# Design review: a minibinder against 5-formyltetrahydrofolate cyclo-ligase

The target was 5-formyltetrahydrofolate cyclo-ligase, a folate-metabolism enzyme from Pasteurellaceae.

Target sequence: MQSHSVQTRRQLRQSILNERAKLALEQQSIASFNLIPQALALINQYHTEHIALYLPFNSEISPLPLIERLQQQNKSLYLPILHPFAKGHLFFQQYDAETLFITHKFGMQQPKPDVRKVKPLNEIEMIFTPLLACDKSGNRLGYGGGFYDRTLALTPQAISVGLAYPFQFVENLPTEPWDIPLNHLIIGDIK

Starting binder, 88 residues: MLTEEEKIEKIKKYAEAIKNLPLVSLKDDLRNLRLLRKLIRVVKKSSEEYKEIIFEAFDGYDPEYLEMFIEEVIEDNDDEEEEEEEEE

Here is the predicted structure of the unmutated complex.
């Protein structure tokens, strides 16, 4: 039986996904570039070198232009791969020009697994985190799989940064006791 | 040089250790990664028989995805043997 909070979270997820599906490609592109100055400011503030990001899926706000900028700055970049044994957990694998990719069911992409390039979680300094919704307190609503909740719980030393479109920012997000709030939120304007 | 029997015993040992390791801390994450690396190194140039042993040890996991990890090691890693590290 789902609680009222769970039903509200499901409804919010559905509403946000609907809004995201309406975004024109131009709006997505504008947002992906508009997040860069804020992201670079945080990276400089914390002097981070080892930075985890993500590949956008289903019109998520894209960190790809940011990734390109960080490559030009010679930062060490990592992308999530599914943990082969611990369901609901992620490894973070080094991303570079030679990285090959695989596509999972439903079109989700990740680097082709190479255990030699997996970075121990304690060595990741900043994690750019995908989300469906967020609020001013840093609360985050994910897709329901718990992948980033588990990741953030294991890496309290890493600076977590959510990336969101303006409509993903809500007034008060319903929360659960196990939720791990973000350290920072970046809104990428669509205009 | 490890015999085939020794390789099989190490595969079973590492698979059992991986299956039983809770992932609740950074120490567990580090240990899990080290065990996975040891397992993959033993599987280097494995026959299809080693794949079956691994799949049996990890029943209930995605066999296609697990196979990608194994095939990646076989195709992309150097052919070096290493001493087994002490487990804690």
């Amino acid at each position: 039986m789902q609680s009222h909070s769970v039903q509200t979270r499901r409804q919010l997820r559905q509403s946000i996904l609907n809004e995201r599906a309406k975004l024109a490609l131009e709006q997505q592109s504008i947002a992906s570039f508009n997040l860069i100055p804020q992201a670079l400011a945080l990276i400089n503030q914390y002097h981070t070198e080892h930075i985890a990001l993500y590949l956008p899926f289903n019109s998520e706000i894209s960190p790809l232009p940011l990734i390109e900028r960080l490559q030009q700055q010679n930062k060490s970049l990592y992308l999530p791969i599914l943990h082969p044994f611990a369901k609901g957990h992620l490894f973070f694998q080094q991303y570079d020009a030679e990285t090959l990719f695989i596509t999972h069911k439903f079109g989700m992409q990740q680097p082709k697994p190479d255990v030699r390039k997996v970075k121990p979680l304690n060595e990741i300094e900043m994690i750019f985190t995908p989300l469906l919704a967020c609020d001013k307190s840093g609360n985050r609503l994910g897709y329901g799989g718990g992948f980033y909740d588990r990741t953030l719980a294991l890496t309290p030393q890493a600076i977590s940064v959510g990336l969101a479109y303006p409509f993903q920012f809500v007034e008060n997000l319903p929360t659960e006791p196990w939720d791990i709030p973000l350290n920072h939120l970046i809104i990428g304007d669509i205009k | 040089m490890l015999t085939e029997e020794e390789k099989i015993e190490k595969i079973k040992k590492y698979a059992e250790a991986i299956k039983n390791l809770p992932l609740v801390s950074l120490k567990d994450d580090l240990r899990n990664l080290r065990l996975l690396r040891k397992l993959i190194r033993v599987v280097k140039k494995s026959s299809e028989e080693y794949k079956e042993i691994i799949f049996e040890a990890f029943d209930g996991y995605d066999p296609e995805y697990l196979e990608m990890f194994i095939e990646e090691v076989i195709e992309d890693n150097d052919d070096e043997e290493e001493e087994e590290e002490e487990e804690e």

The site spanned target residues I81 to F91, a stretch from I102 to N122, and the region around L154 and Q157. The binder approached it mainly through helices 2 and 4. All structures and binding effects here were predicted by computation, not measured in a laboratory.

Each step made replacements in the parent, meaning the best design up to that point.

## 1. L26N+D29E

For the L26N+D29E variant, predicted affinity improved greatly. In helix 2, L26 had rested against target L121, N122 and L154. N26 stayed beside N122 and hydrogen-bonded to Q157 and the L154 backbone, suggesting that an amide suited this partly polar edge. The longer E29 preserved D29's contact and backbone hydrogen bond with target L121. Elsewhere, binder E71 and E72 gained salt bridges to target K112 and R116, respectively. Neither replacement could be credited alone, and both passed into the new parent.

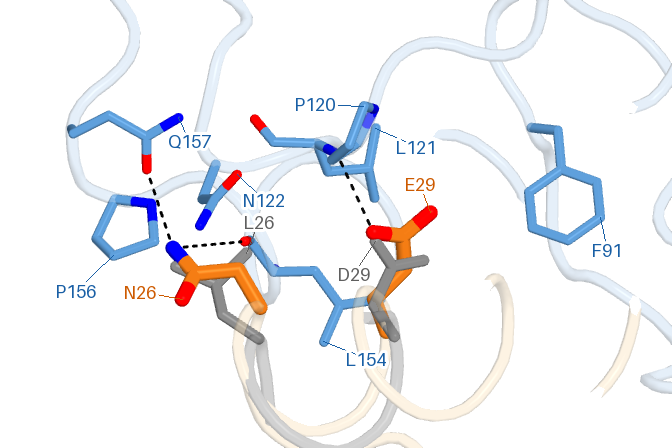
L26N+D29E near target L121, N122, L154 and Q157, with old side chains gray, new ones orange and target residues blue. Only one of the repeated predictions is pictured each time, with dashes for its possible hydrogen bonds; the text follows the consensus of the predictions, so the two can differ.

## 2. I40Y+Y65Q

The predicted effect of I40Y+Y65Q was much weaker binding. In helix 2, Y40 kept I40's contact with target V115 and added a hydrogen bond to R116. In helix 4, Y65 had lain among target L82, P84, I102, H104, Q110 and P113, hydrogen-bonding to Q110 and the L82 backbone. Q65 retained L82 and P84 and hydrogen-bonded to H104 instead. Losing the broad aromatic surface probably outweighed the new polar contacts, and the parent stood.

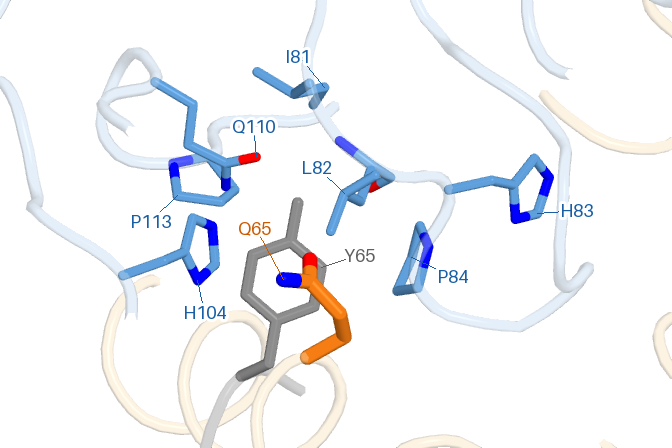
Y65Q beside target L82, P84, H104, Q110 and P113.

## 3. L23F+F69L

Here is what L23F+F69L did in the prediction: it lowered affinity sharply. The variant could not be placed reliably on the target and was dropped. In the parent, loop residue L23 touched target H89, while F69 in helix 4 covered I81, P84 and P113. Leucine may have underfilled that nonpolar patch, or phenylalanine may have crowded H89.

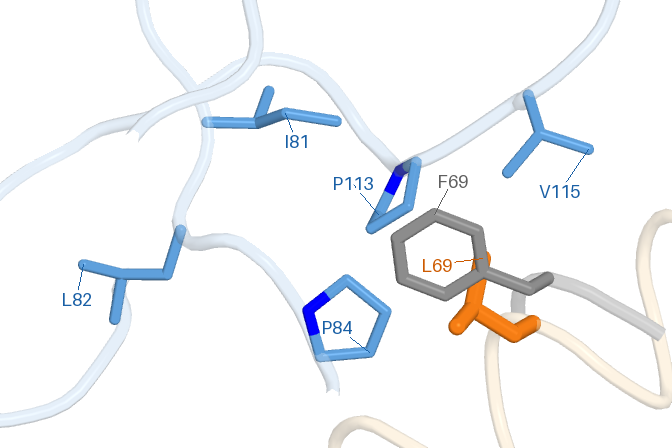
F69L beside target I81, P84 and P113.

## 4. F58Y+I74K

After F58Y+I74K, the binder was predicted to bind more loosely. Loop residue 58 met target F85 with either ring. In helix 4, I74 had leaned against target R116, but K74 found no lasting partner, and binder E72 lost its salt bridge to R116. A positive charge near that arginine may have been unfavorable. Neither replacement was kept.

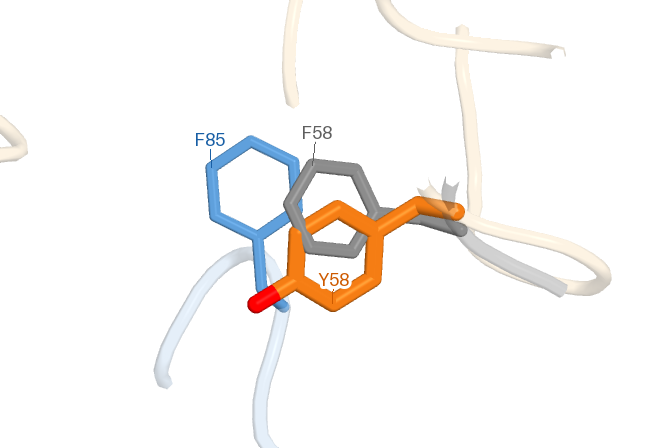
F58Y next to target F85.

## 5. L23Y+E29V

L23Y+E29V on the target: a large predicted impairment. No dependable binding arrangement emerged, so the parent stayed. Tyrosine put a bulky ring where binder L23 had met target H89. Valine, short and nonpolar, could not reproduce a side-chain hydrogen bond from E29 to the target L121 backbone. Either could have contributed.

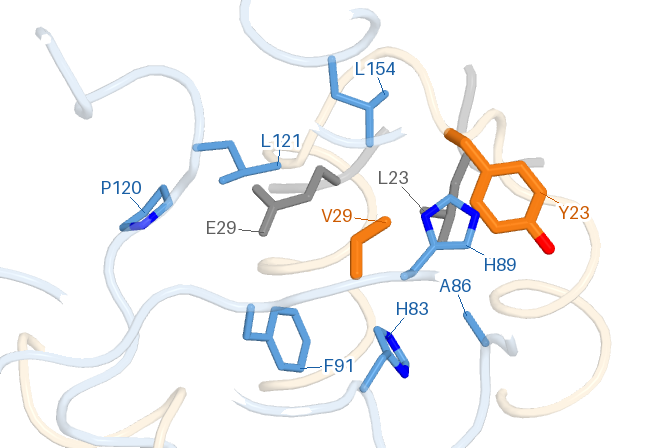
L23Y+E29V laid onto the parent's pose, near target H89, F91 and L121.

## 6. N32K+F69V

For the N32K+F69V variant, computed affinity declined. N32 in helix 2 had hydrogen-bonded to target H83, whereas K32 only grazed H83 and F85. V69 still reached target P84 and P113 but lost F69's contact with I81. The pair apparently gave up both a well-matched polar contact and nonpolar coverage, and was set aside.

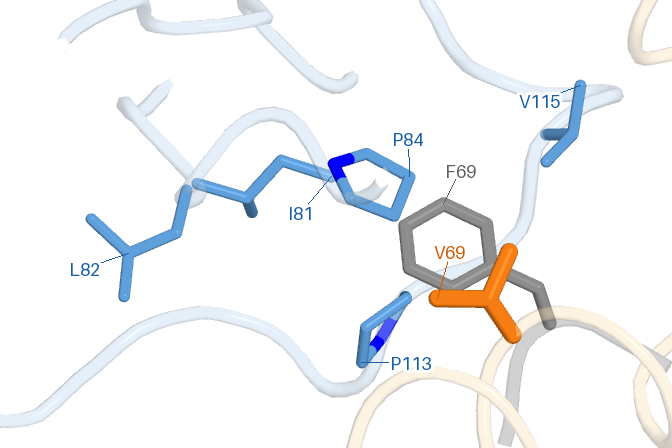
F69V beside target I81, P84 and P113.

## 7. N32R+E72I

The expected effect of N32R+E72I was far weaker binding, with no trustworthy model of the complex. Arginine put a long, charged chain in place of the compact amide that hydrogen-bonded to target H83. In helix 4, isoleucine removed the charge behind E72's salt bridge to target R116. Their separate effects were unresolved, and the parent remained.

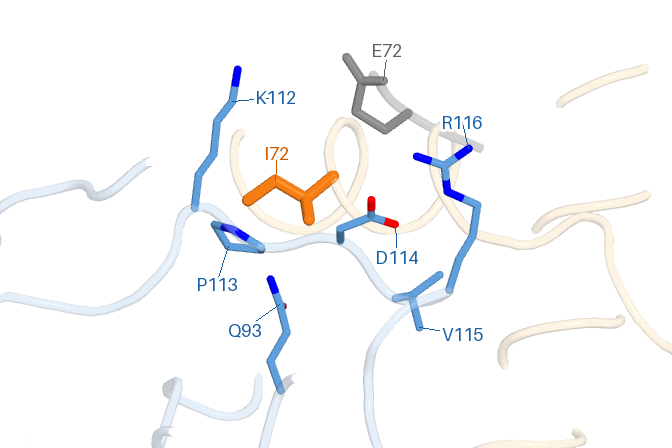
E72I laid onto the parent's pose, near target K112, D114 and R116.

## 8. L36D+R37Y

L36D+R37Y lowered predicted affinity steeply. The variant's position on the target was uncertain, and it was discarded. In helix 2, L36 had sat among target P84, F85, F91 and V115, where burying an aspartate would probably be costly. R37 had hydrogen-bonded to the target backbone at V115 and V118, a pattern that tyrosine's lone hydroxyl was unlikely to match.

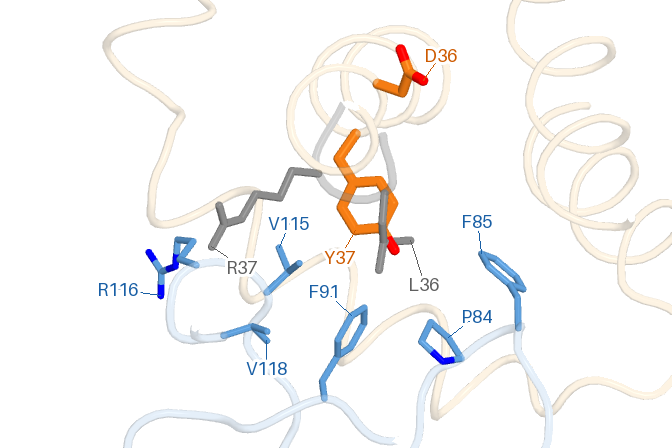
L36D+R37Y laid onto the parent's pose, near target F85, F91, V115 and V118.

## 9. E29Y+L66T

After E29Y+L66T, the binder was expected to bind far more loosely. Y29 touched target F91 and L121, and its hydrogen bond went to the backbone of L90 rather than L121. In helix 4, T66 kept L66's contact with target F85 and added a hydrogen bond to the P84 backbone. However, binder N26 lost its bond to target Q157, and the salt bridges from binder E71 and E72 disappeared. Local gains may have disturbed the wider fit, and the parent was retained.

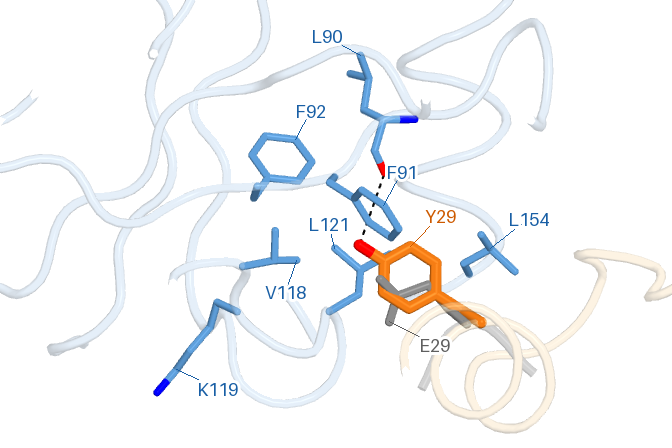
E29Y beside target L90, F91 and L121.

## 10. E29Q+I40Q

E29Q+I40Q on the target: a severe loss of predicted affinity. Q29 preserved the hydrogen bond to the target L121 backbone and added contact with F91, while Q40 still touched V115. Binder N26 lost its bond to target Q157, and binder R37 its bond to the V118 backbone. These modest shifts did not fully explain so large a decline. The pair went no further.

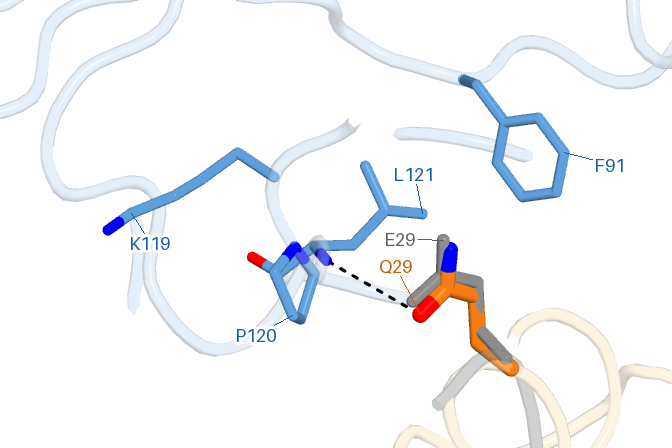
E29Q beside target F91, P120 and L121.

## 11. S25W+I54M

For the S25W+I54M variant, predicted affinity fell heavily, and no reliable pose was found. Loop residue S25 had only brushed target L154, and I54 in helix 3 had rested against target F85. Tryptophan may have been too large, or flexible methionine may have supported F85 less well. The parent was unchanged.

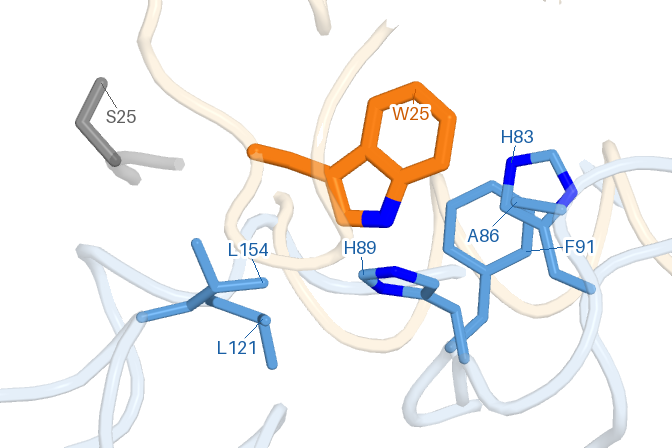
S25W laid onto the parent's pose, near target H89, L121 and L154.

## 12. L30A+F69Q

The computed effect of L30A+F69Q was much weaker binding. The variant had no well-defined placement and was not kept. Alanine cut back the helix 2 side chain that met target P120, and glutamine put a polar group where F69 had covered I81, P84 and P113. Every replacement of F69 had accompanied a decline, suggesting a need for the ring, though none was tested alone.

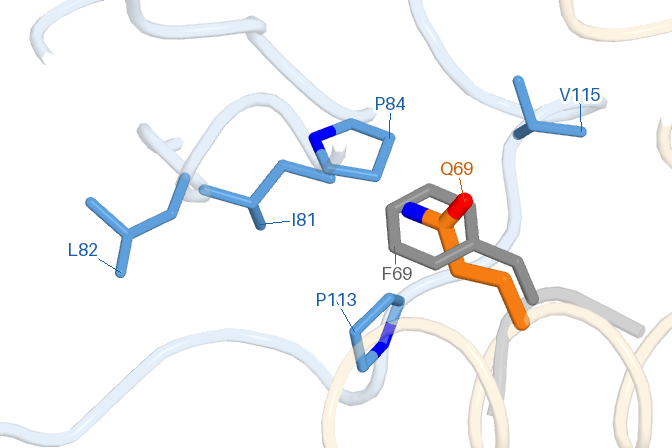
F69Q beside target I81, P84 and P113.

## 13. N26D+I40E

Here is what N26D+I40E did: it lowered computed affinity substantially. The modelled complex was too uncertain to interpret, and the parent stayed. Aspartate lacked the side-chain donor that N26 could offer to target Q157 or the L154 backbone. Glutamate placed a charge where I40 had met nonpolar target V115. Both were plausible costs on an already acidic binder.

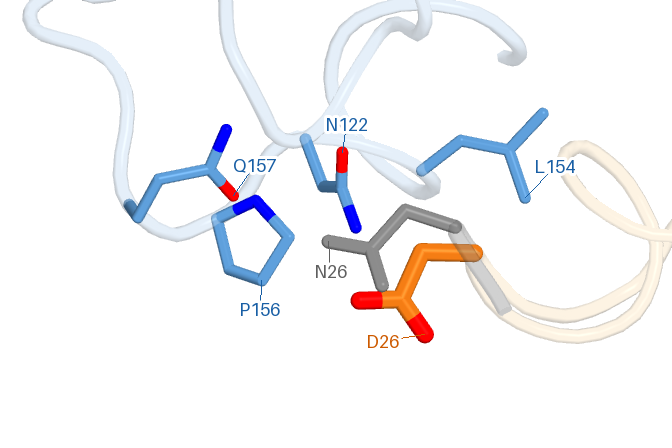
N26D beside target N122, L154 and Q157.

## 14. L36T+E72K

After L36T+E72K, the binder was predicted to bind tighter. T36 kept L36's contacts with target F85 and F91 but lost P84 and V115. K72 gave up E72's interactions with target R116 and only skimmed P113 and D114. Binder I18 regained contact with target F85, while binder Y61 lost it.

The contacts did not explain the gain. Removing an acid near target D114 may have helped, although the isoleucine variant in step 7 had fared poorly alongside N32R. Both replacements were carried into the new parent.

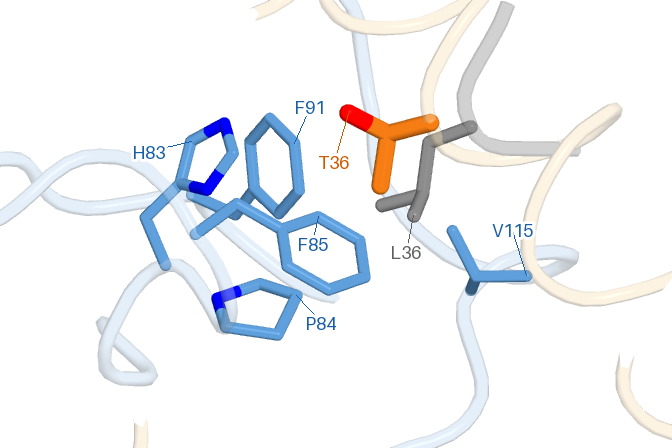
L36T beside target P84, F85, F91 and V115.

## 15. N26H+V73Q

N26H+V73Q on the target: a predicted impairment. H26 remained against target N122 but lost N26's hydrogen bond to Q157. Position 73 in helix 4 had no persistent target contact with either side chain. The missing bond was the more apparent explanation, and the pair was dropped.

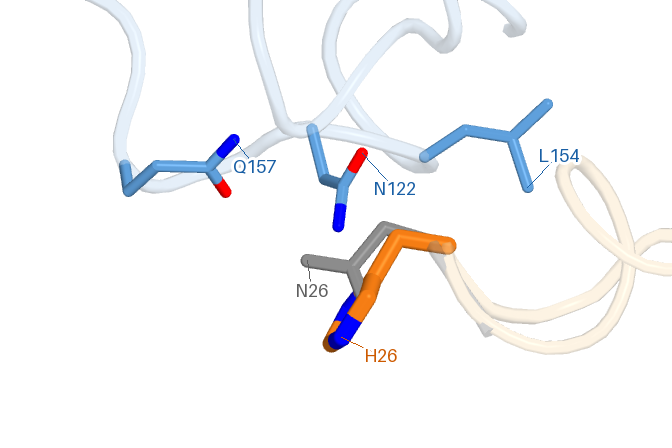
N26H beside target N122, L154 and Q157.

## 16. L33A+L66I

For the L33A+L66I variant, modelled affinity declined. L33 in helix 2 had spanned target F91, V118 and P120, but A33 reached only F91. I66 met target F85 as L66 had. Binder R37 also lost its hydrogen bond to the target V118 backbone, and binder N26 traded Q157 for the L154 backbone. Alanine probably left this nonpolar patch underfilled, so the design did not displace the parent.

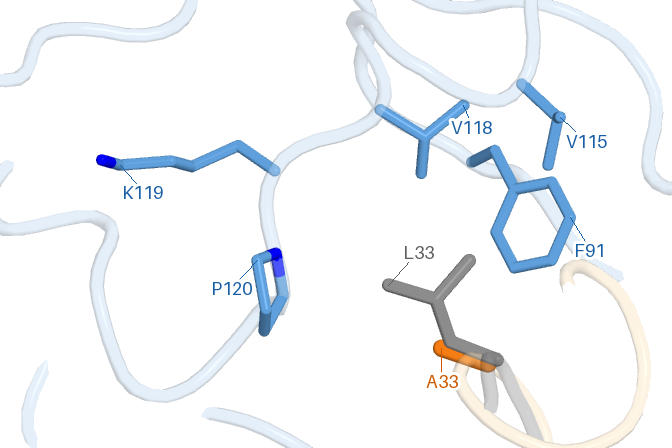
L33A beside target F91, V118 and P120.

## 17. I18L+D76S

The predicted effect of I18L+D76S was binding neither stronger nor weaker. In helix 1, leucine touched target F85 just as isoleucine had. In helix 4, D76 had lacked a stable partner, and S76 hydrogen-bonded to target R116. That bond brought no evident net benefit, and the parent was kept.

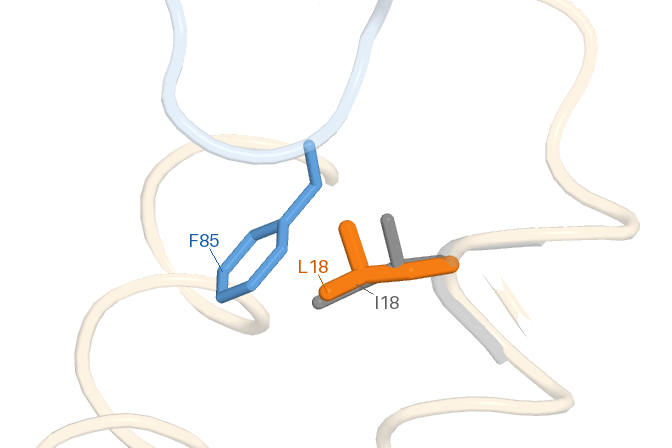
I18L next to target F85.

## The best design and what the target favored

The best design came from step 14 and carried L26N+D29E+L36T+E72K. It was predicted to bind far better than the start, with a confidently modelled interface.

Final sequence: MLTEEEKIEKIKKYAEAIKNLPLVSNKDELRNLRLTRKLIRVVKKSSEEYKEIIFEAFDGYDPEYLEMFIEKVIEDNDDEEEEEEEEE

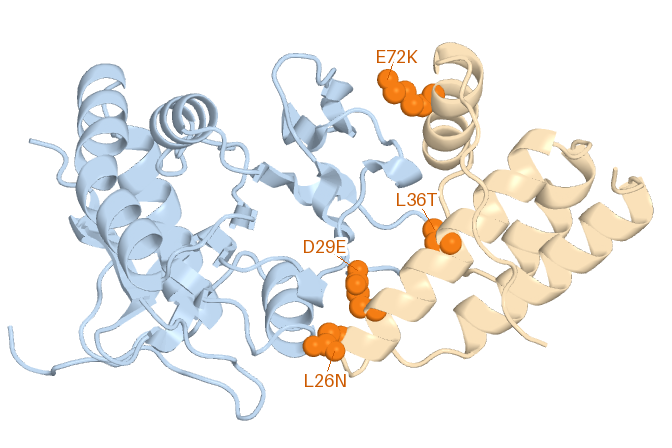
The whole final complex, with the target pale blue, the binder pale orange and side chains that differ from the start as orange spheres.

The predictions favored a nonpolar core with well-placed hydrogen bonds, although paired replacements left each position's share uncertain. In binder helix 4, they favored aromatic Y65 and F69 over the target surface around I81, L82, P84 and P113. In helix 2, L30, L33 and I40 supplied aliphatic cover for target P120, F91, V118 and V115. Target F85 was surrounded by binder I18, L39, I54, F58 and L66, together with a small, uncharged T36.

The favored polar residues on the binder were N26 for target Q157, E29 for the L121 backbone, N32 for H83, and R37 for the V115 and V118 backbone. Lysine at 72 was part of the best design despite forfeiting a salt bridge.

The predictions argued against shrinking binder positions 30, 33, 65 or 69, and against acids at 26, 36 or 40. They also disfavored long basic side chains at 32 and bulky rings at 23, 25 or 29. Added hydrogen bonds did not rescue variants that gave up established contacts.